Designing a minibinder against a molluscan BTB domain-containing protein

The site on this BTB domain-containing protein from Mollusca poses a problem of mixed chemistry. Acidic side chains lie among aromatic, aliphatic and small polar ones, across both helices and loops, so a binder must cover greasy surface while accommodating nearby charges. All structures and outcomes here come from computer prediction, and none has been confirmed by experiment.

Target sequence: MSELHKIRDGRIKLDIGGHQFTTSLTSLTRDPASMLSAMFSGRHDLKTEADGSYFIDRDGTHFRYILNYLRDGMIKEGTLPLNDNLWRELLTEAEYYQLNDLTEYLSSLLYSKSTPEGDTFV

Starting binder, 80 residues: PSDEEIKRIIREELRERGEEYAQFSSEEKIDGILKYIRAYADGEMSLKEAVQEYAKKFGLGESLPLLVDLFYNVKHVIRQ

Computed backbone of the complex, before any changes:
């Protein structure tokens, strides 16, 4: 069987820091400027683990939000918890994967929750 | 998309989001949303910049979180 047949099946298994995900090539490459698009839409072979997954040495704890963003093309209203620490962690990962729209949204949310004078703890 | 279509999208989004967004429903505020959302969608302003400038123009500094979500969602609707 050719490598083209495997890719055309459309299912990609990811191992993000020990967390397992399965998604489509279409979702992973939805943002053409992203690191994920560069990894998975190129012509070179990526190394897989023995189980056929592609390993990324990042925190996978909140990767489902990254993946749902790629699936939907945006953050859907009401799907992101009201949690500043989560937003900061996701912002770090969005920057790593070069997801500019998501980075812009998360940074704007964090900015919008701060006071106009720059909130500082006493 | 035309100004009329974008304004229709803005009005529908404001209606769906409910009472806390009613403060943006005047024609002058909708015209402002159109102007700055175009700048954001066209890449001439960032989301933060567009929201900041709109909020500054209308004295809406306490409404920034509402405006971020509004601008983000309208931009994604017009891009479809």
């Amino acid at each position: 069987m050719s490598e083209l047949h495997k890719i055309r099946d459309g299912r990609i298994k990811l191992d993000i820091g020990g967390h397992q995900f399965t998604t489509s090539l279409t979702s992973l490459t939805r943002d053409p400027a992203s690191m994920l698009s560069a990894m998975f839409s190129g012509r070179h072979d990526l190394k897989t683990e023995a189980d056929g997954s592609y390993f990324i040495d990042r925190d996978g704890t909140h990767f489902r939000y990254i993946l749902n963003y790629l699936r939907d093309g945006m953050i859907k209203e009401g799907t992101l918890p009201l949690n500043d620490n989560l937003w900061r962690e996701l912002l770090t990962e969005a920057e790593y994967y070069q997801l500019n729209d998501l980075t812009e949204y998360l940074s704007s949310l964090l900015y919008s929750k701060s006071t106009p004078e720059g909130d500082t703890f006493v | 998309p035309s100004d009329e279509e974008i304004k229709r999208i803005i009005r529908e989004e404001l209606r769906e989001r409910g009472e806390e967004y009613a403060q943006f429903s005047s024609e002058e505020k909708i015209d402002g949303i159109l102007k700055y959302i175009r700048a954001y969608a066209d890449g001439e302003m960032s989301l933060k910049e567009a929201v900041q400038e709109y909020a500054k123009k209308f004295g809406l500094g306490e409404s920034l979180p509402l405006l971020v979500d509004l601008f983000y969602n309208v931009k994604h609707v017009i891009r479809q």

Every mutation is in the binder. Each trial is compared with the parent sequence, the best design up to that point.

Problem 1. What is the effect of R17->K/S46->N, in helix 1 and a loop?

Solution. The pair is computed to be unfavorable. Lysine keeps the salt bridge that R17 makes with target E77, and N46 rests against target E104, which serine only grazes. These contacts do not explain the decline. The parent sequence stays.

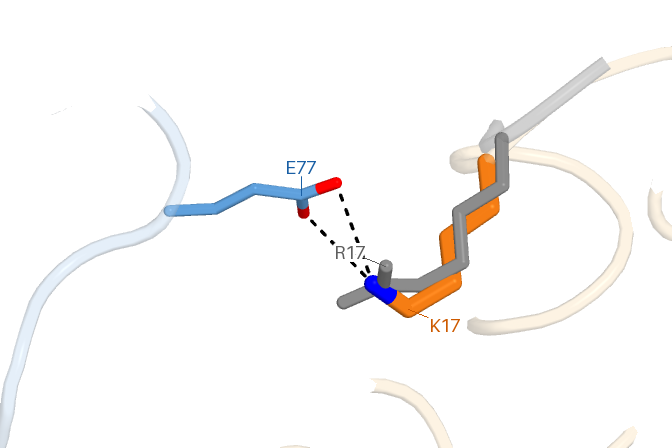
R17->K beside target E77, with the old side chain gray, the new one orange and target residues blue. In every panel, a dashed line is a polar contact in that particular model; some don't hold up in repeat predictions, and the text doesn't count them.

Problem 2. How does L64->W/D69->F/Y72->R/H76->K, all in helix 4, fare?

Solution. It is predicted to be strongly deleterious, and no reliable bound arrangement emerges. In the parent sequence, L64 touches target S112, D69 hydrogen-bonds to target Y105, and Y72 and H76 both contact target M74 and D101. Replacing so much of one face probably destroys its fit. The set is dropped.

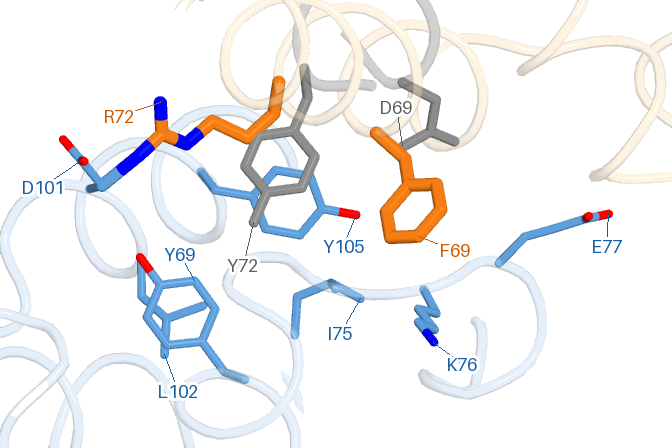
Y72->R and D69->F near target I75, E77, D101 and Y105.

Problem 3. What follows from Y40->F/L47->V/L64->Y/Y72->M, spread over helices 2, 3 and 4?

Solution. The result is computed to be highly unfavorable, and it is discarded. The binder shifts: V47 takes its backbone hydrogen bond from target E104 to D101, Y64 leaves target S112 for E104, and F40 meets target D101. M72 lacks tyrosine's contacts with target M74 and I75, and R17 loses its salt bridge. Crowding around the acidic residues seems a poor substitute for the original fit.

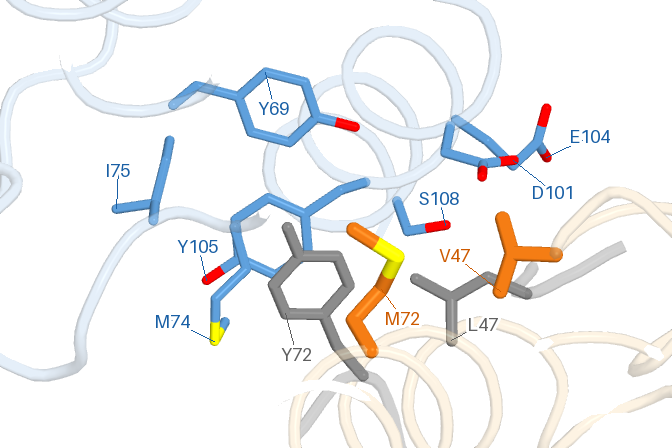
Y72->M and L47->V with target M74, I75, D101, E104 and Y105.

Problem 4. What does R17->G/L64->R/K75->E/H76->V do in helices 1 and 4?

Solution. This set is predicted to be strongly deleterious. G17 and E75 give up salt bridges to target E77 and D101, respectively, and V76 still touches target M74 but cannot hydrogen-bond to D101. R64 reaches target T115 and binder R79 pairs with target D101, apparently too little compensation. The parent sequence is unchanged.

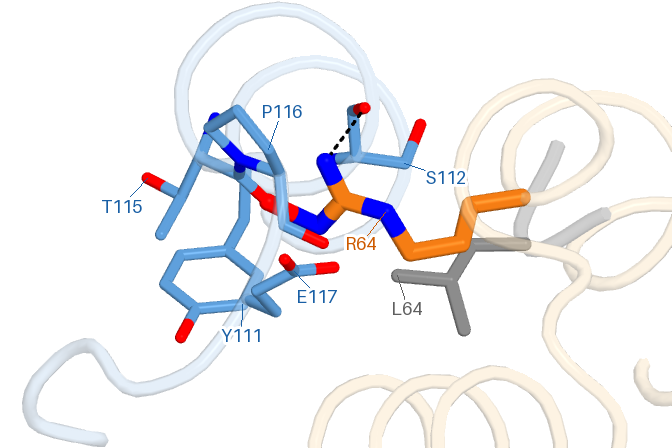
L64->R near target S112, T115 and E117.

Problem 5. How does the aromatic exchange Y72->F/H76->Y in helix 4 turn out?

Solution. It is computed to be very unfavorable, with no dependable placement of the binder, and is set aside. Phenylalanine lacks the hydroxyl of Y72, which in the parent sequence hydrogen-bonds to target D101 and the I75 backbone. Tyrosine may also be too bulky where H76 meets target M74 and D101. Either mutation could be responsible.

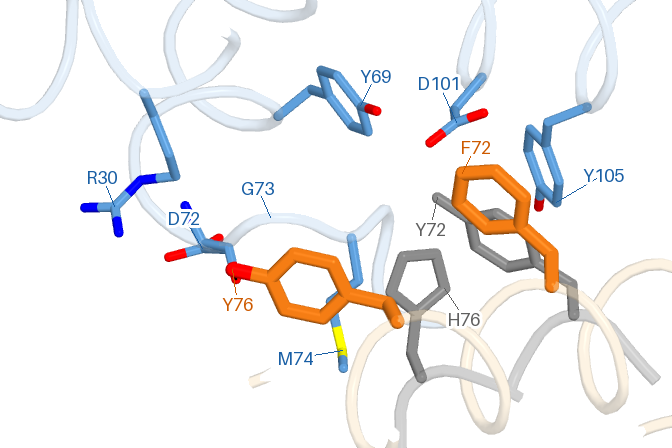
Y72->F and H76->Y near target Y69, M74, D101 and Y105.

Problem 6. What happens with K48->E/H76->E, in helices 3 and 4?

Solution. The prediction is strongly deleterious, and the complex is too uncertain to interpret. K48 originally lies against target Y111, while H76 hydrogen-bonds to target D101. A glutamate at 76 would plausibly repel that aspartate. Neither mutation is kept.

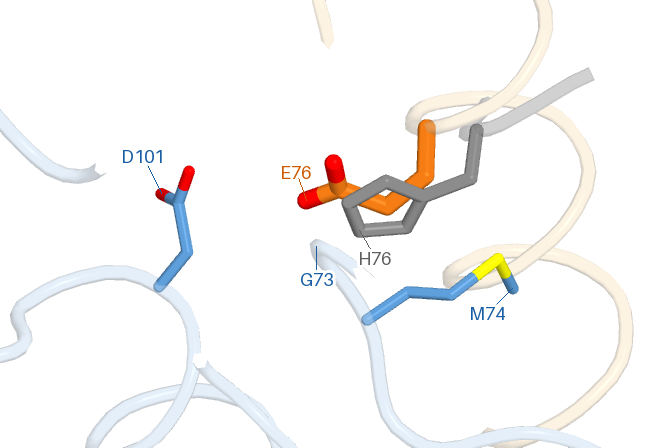
H76->E near target G73, M74 and D101.

Problem 7. What is the outcome of K48->L/V68->H, also in helices 3 and 4?

Solution. Together they are computed to be highly unfavorable, yielding no trustworthy complex. V68 normally nestles among target Y105, S108 and L109, where a larger, polar ring may not fit. The effect of leucine beside target Y111 cannot be separated out. The parent sequence stands.

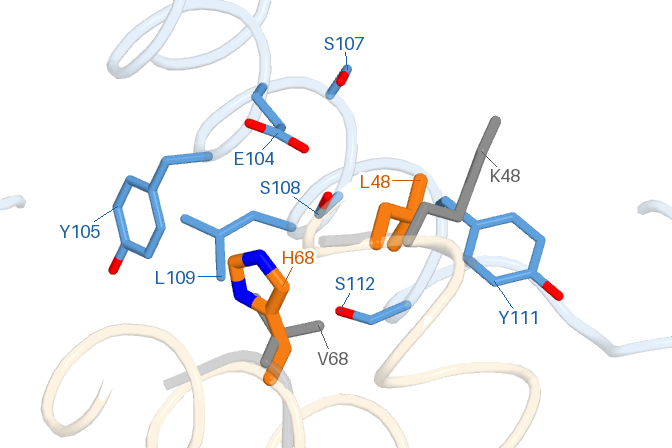
V68->H and K48->L, overlaid on the parent sequence's pose, near target Y105, S108, L109 and Y111.

Problem 8. How does R8->E/A22->E/Y72->F/N73->Y, in helix 1, a loop and helix 4, compare?

Solution. It is predicted to be deleterious and is not retained. Positions 8 and 22 make no stable target contact before or after. F72 sits against target Y69, I75, D101 and Y105 without tyrosine's hydrogen bonds, and Y73 leans on target M74. R17 loses its salt bridge to target E77, and K48 its backbone hydrogen bond to target S108. The polar losses may outweigh the new packing.

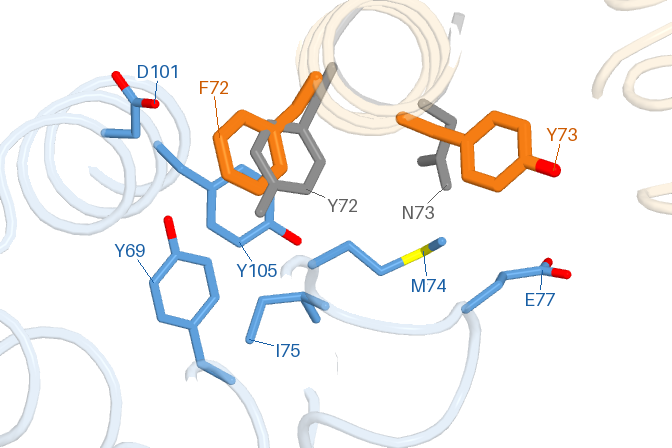
Y72->F and N73->Y with target Y69, M74, I75, D101 and Y105.

Problem 9. What comes of R17->H/H76->L, in helices 1 and 4?

Solution. A strongly unfavorable effect is computed, with no credible docking, so the pair is dropped. Histidine is shorter than arginine and mostly uncharged, making it a doubtful partner for target E77. Leucine cannot supply the hydrogen bond of H76 to target D101. Both polar links are probably weakened.

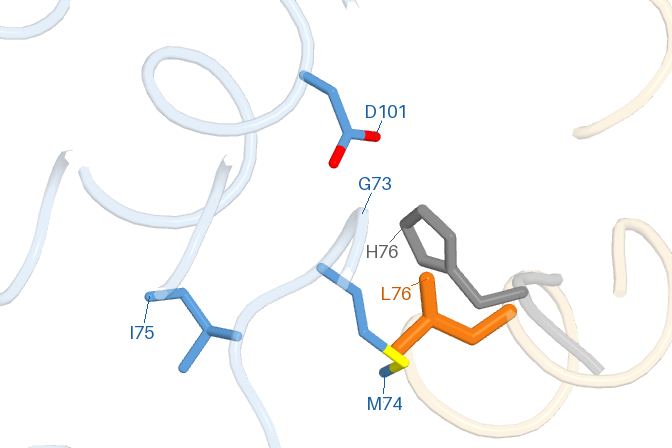
H76->L, overlaid on the parent sequence's pose, near target M74 and D101.

Problem 10. How do the helix 4 neighbors V68->R/D69->N perform?

Solution. They are predicted to be severely deleterious, leaving the binder's position unresolved. D69 hydrogen-bonds to target Y105 but lies near the like charge of target E77, which asparagine might relieve. Arginine, however, puts a long, charged chain where V68 meets target Y105 and L109. As with histidine, bulk and polarity at 68 are a likely problem. The parent sequence remains.

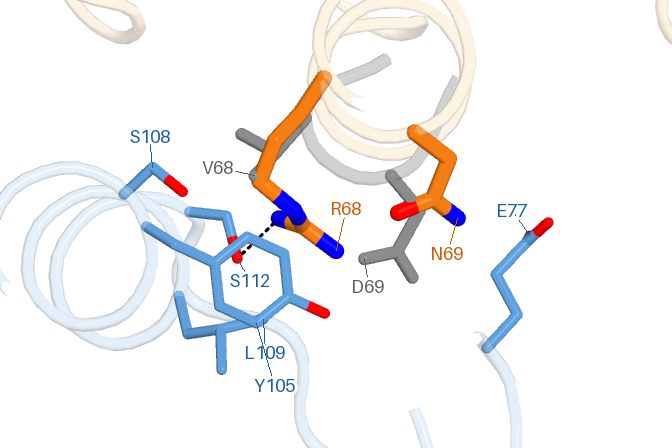
V68->R and D69->N near target E77, Y105, S108 and L109.

Problem 11. What is the effect of K48->L/P65->Q, in helices 3 and 4?

Solution. This pair is computed to be favorable and becomes the parent sequence. L48 keeps the contact with target Y111, offering the ring an uncharged surface, though the backbone hydrogen bond to target S108 goes. Q65 touches target L109 in place of S112 and K113, and removing proline may steady the helix. Y72 loses its hydrogen bond to target D101. Since K48->L is tolerated here, V68->H looks the likelier culprit in trial 7.

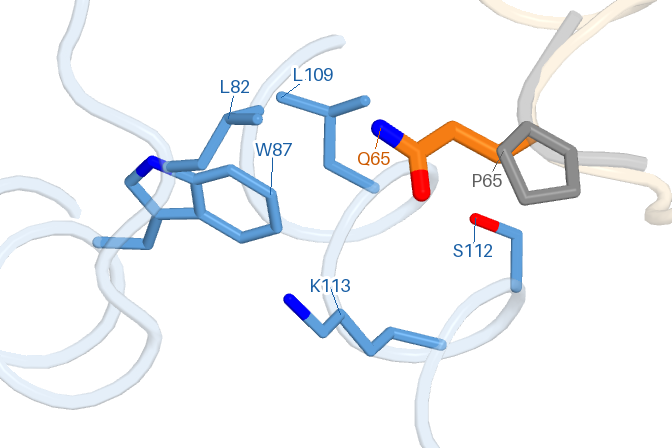
P65->Q with target L109, S112 and K113.

Problem 12. How does Y72->F/K75->R/H76->Q/I78->M, all in helix 4, fare?

Solution. It is predicted to be beneficial, and the whole set is carried forward. F72 trades contacts with target M74 and I75 for Y69 and D101, staying against Y105. R75 preserves the salt bridge to target D101. Q76 remains on target M74 and hydrogen-bonds to the G73 backbone instead of D101, while M78 has no lasting contact. Y72->F also appears in trials 5 and 8, so its value probably depends on its companions.

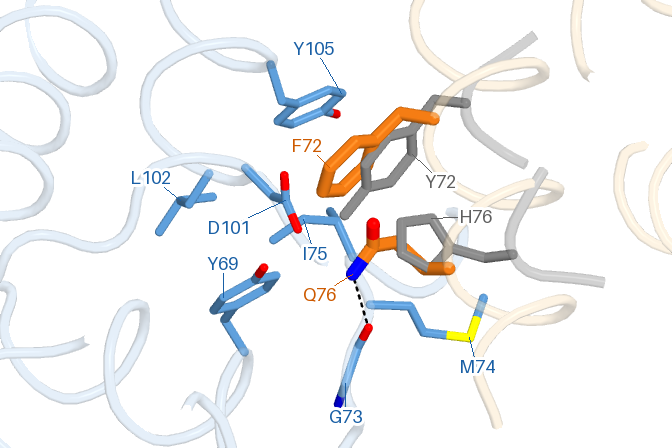
Y72->F and H76->Q with target Y69, G73, M74, D101 and Y105.

Problem 13. What follows from E20->R/Q65->V, in a loop and helix 4?

Solution. The computed effect is favorable, giving a new parent sequence. Q65 by now only brushes the target, whereas V65 settles against target S112 and K113, and L64 regains target S112. R20 merely grazes target L82, and R17 gains a hydrogen bond to the target I75 backbone. Closer packing may help, as may replacing an acid near an acidic site.

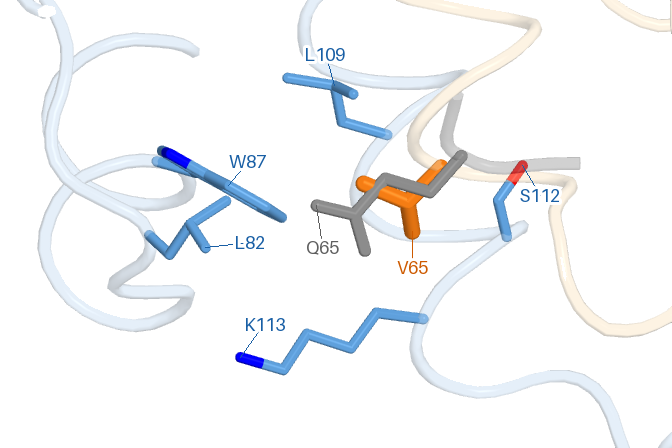
Q65->V with target L109, S112 and K113.

Problem 14. What does E16->D/E62->W/F72->M/Q76->F do across helix 1, a loop and helix 4?

Solution. It is predicted to be strongly deleterious, with no convincing bound model, and is discarded. E16 only skims target E77, and W62 removes a like charge beside target E117. But M72 gives up the ring lying against target Y69 and Y105, and F76 cannot make glutamine's side-chain hydrogen bond at target G73. These losses are plausible causes, though neither is isolated.

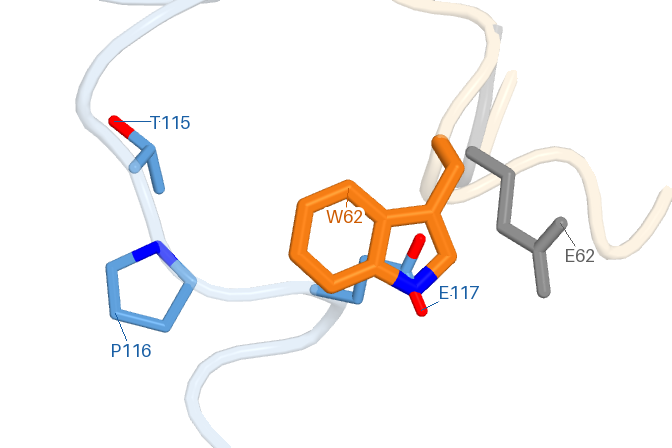
E62->W, overlaid on the parent sequence's pose, near target T115, P116 and E117.

Problem 15. How does shortening two helix 3 side chains, L47->A/L48->V, turn out?

Solution. The change is computed to be very unfavorable. V48 still contacts target S108 and Y111, but A47 hardly reaches target E104 and S108 and loses the backbone hydrogen bond to E104. Binder L64 leaves target S112, and V68 leaves target Y105. New bonds from Y40 and R75 to target E104 seem unable to replace the lost packing. Both leucines stay.

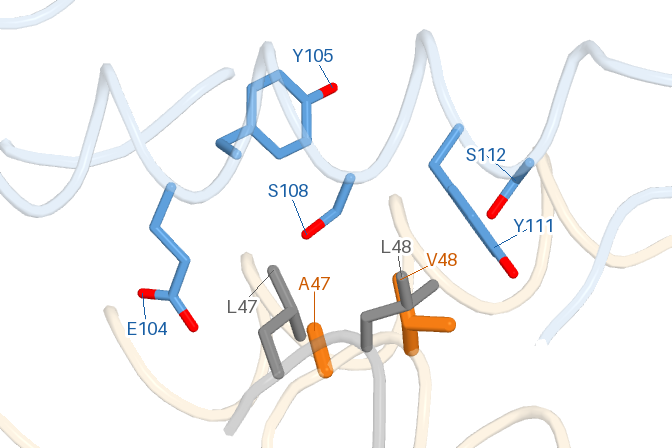
L47->A and L48->V with target E104, S108 and Y111.

Problem 16. What is the outcome of E16->D/L47->K/E62->R/F72->Y, in helices 1, 3 and 4 and a loop?

Solution. The set is predicted to be severely deleterious, and no binding mode is well supported. K47 and R62 could in principle complement target E104 and E117, and Y72 restores the original ring beside target Y105. Lysine may be unable to reproduce leucine's packing on target E104 and S108, but the cause is uncertain. The parent sequence is retained.

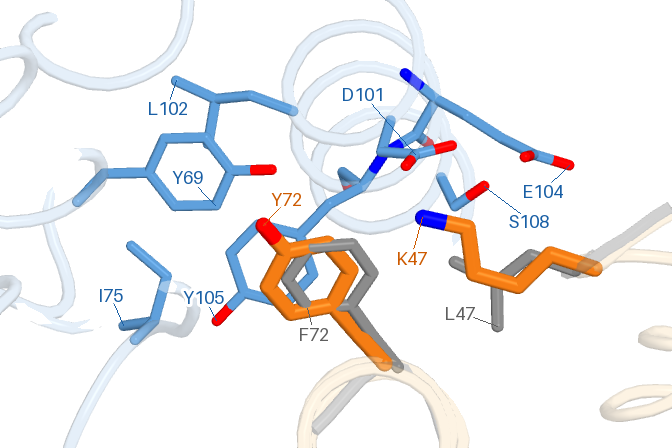
F72->Y and L47->K, overlaid on the parent sequence's pose, near target D101, E104, Y105 and S108.

The best design is that of trial 13, carrying E20->R/K48->L/P65->V/Y72->F/K75->R/H76->Q/I78->M. It is computed to be far more favorable than the start, with a confidently modelled interface.

Final sequence: PSDEEIKRIIREELRERGERYAQFSSEEKIDGILKYIRAYADGEMSLLEAVQEYAKKFGLGESLVLLVDLFFNVRQVMRQ

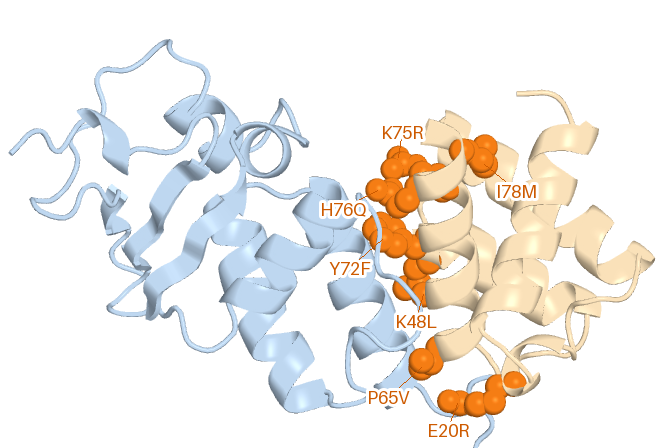
The whole final complex, with the target pale blue, the binder pale orange and side chains that differ from the start as orange spheres.

The predictions favor a binder that lays nonpolar side chains along the target helix from D101 to K113: leucines at 47 and 48 against target E104, S108 and Y111, leucine at 64 and valine at 65 by target S112, valine at 68 against target Y105 and L109, and an aromatic ring at 72 beside target Y105. Around these, they favor arginine at 17 near target E77, a positive charge at 75 for target D101, and a moderately sized hydrogen bond donor at 76 beside target G73 and M74. Binder N73, V77, R79 and Q80 extend that end of the interface, and D69 hydrogen-bonds to target Y105.

Because the mutations come in groups, the cautions are inferences. The predictions argue against shrinking or charging position 47, bulky polar residues at 68, nonaromatic residues at 72, an acid at 75, and charged, aliphatic or large aromatic residues at 76.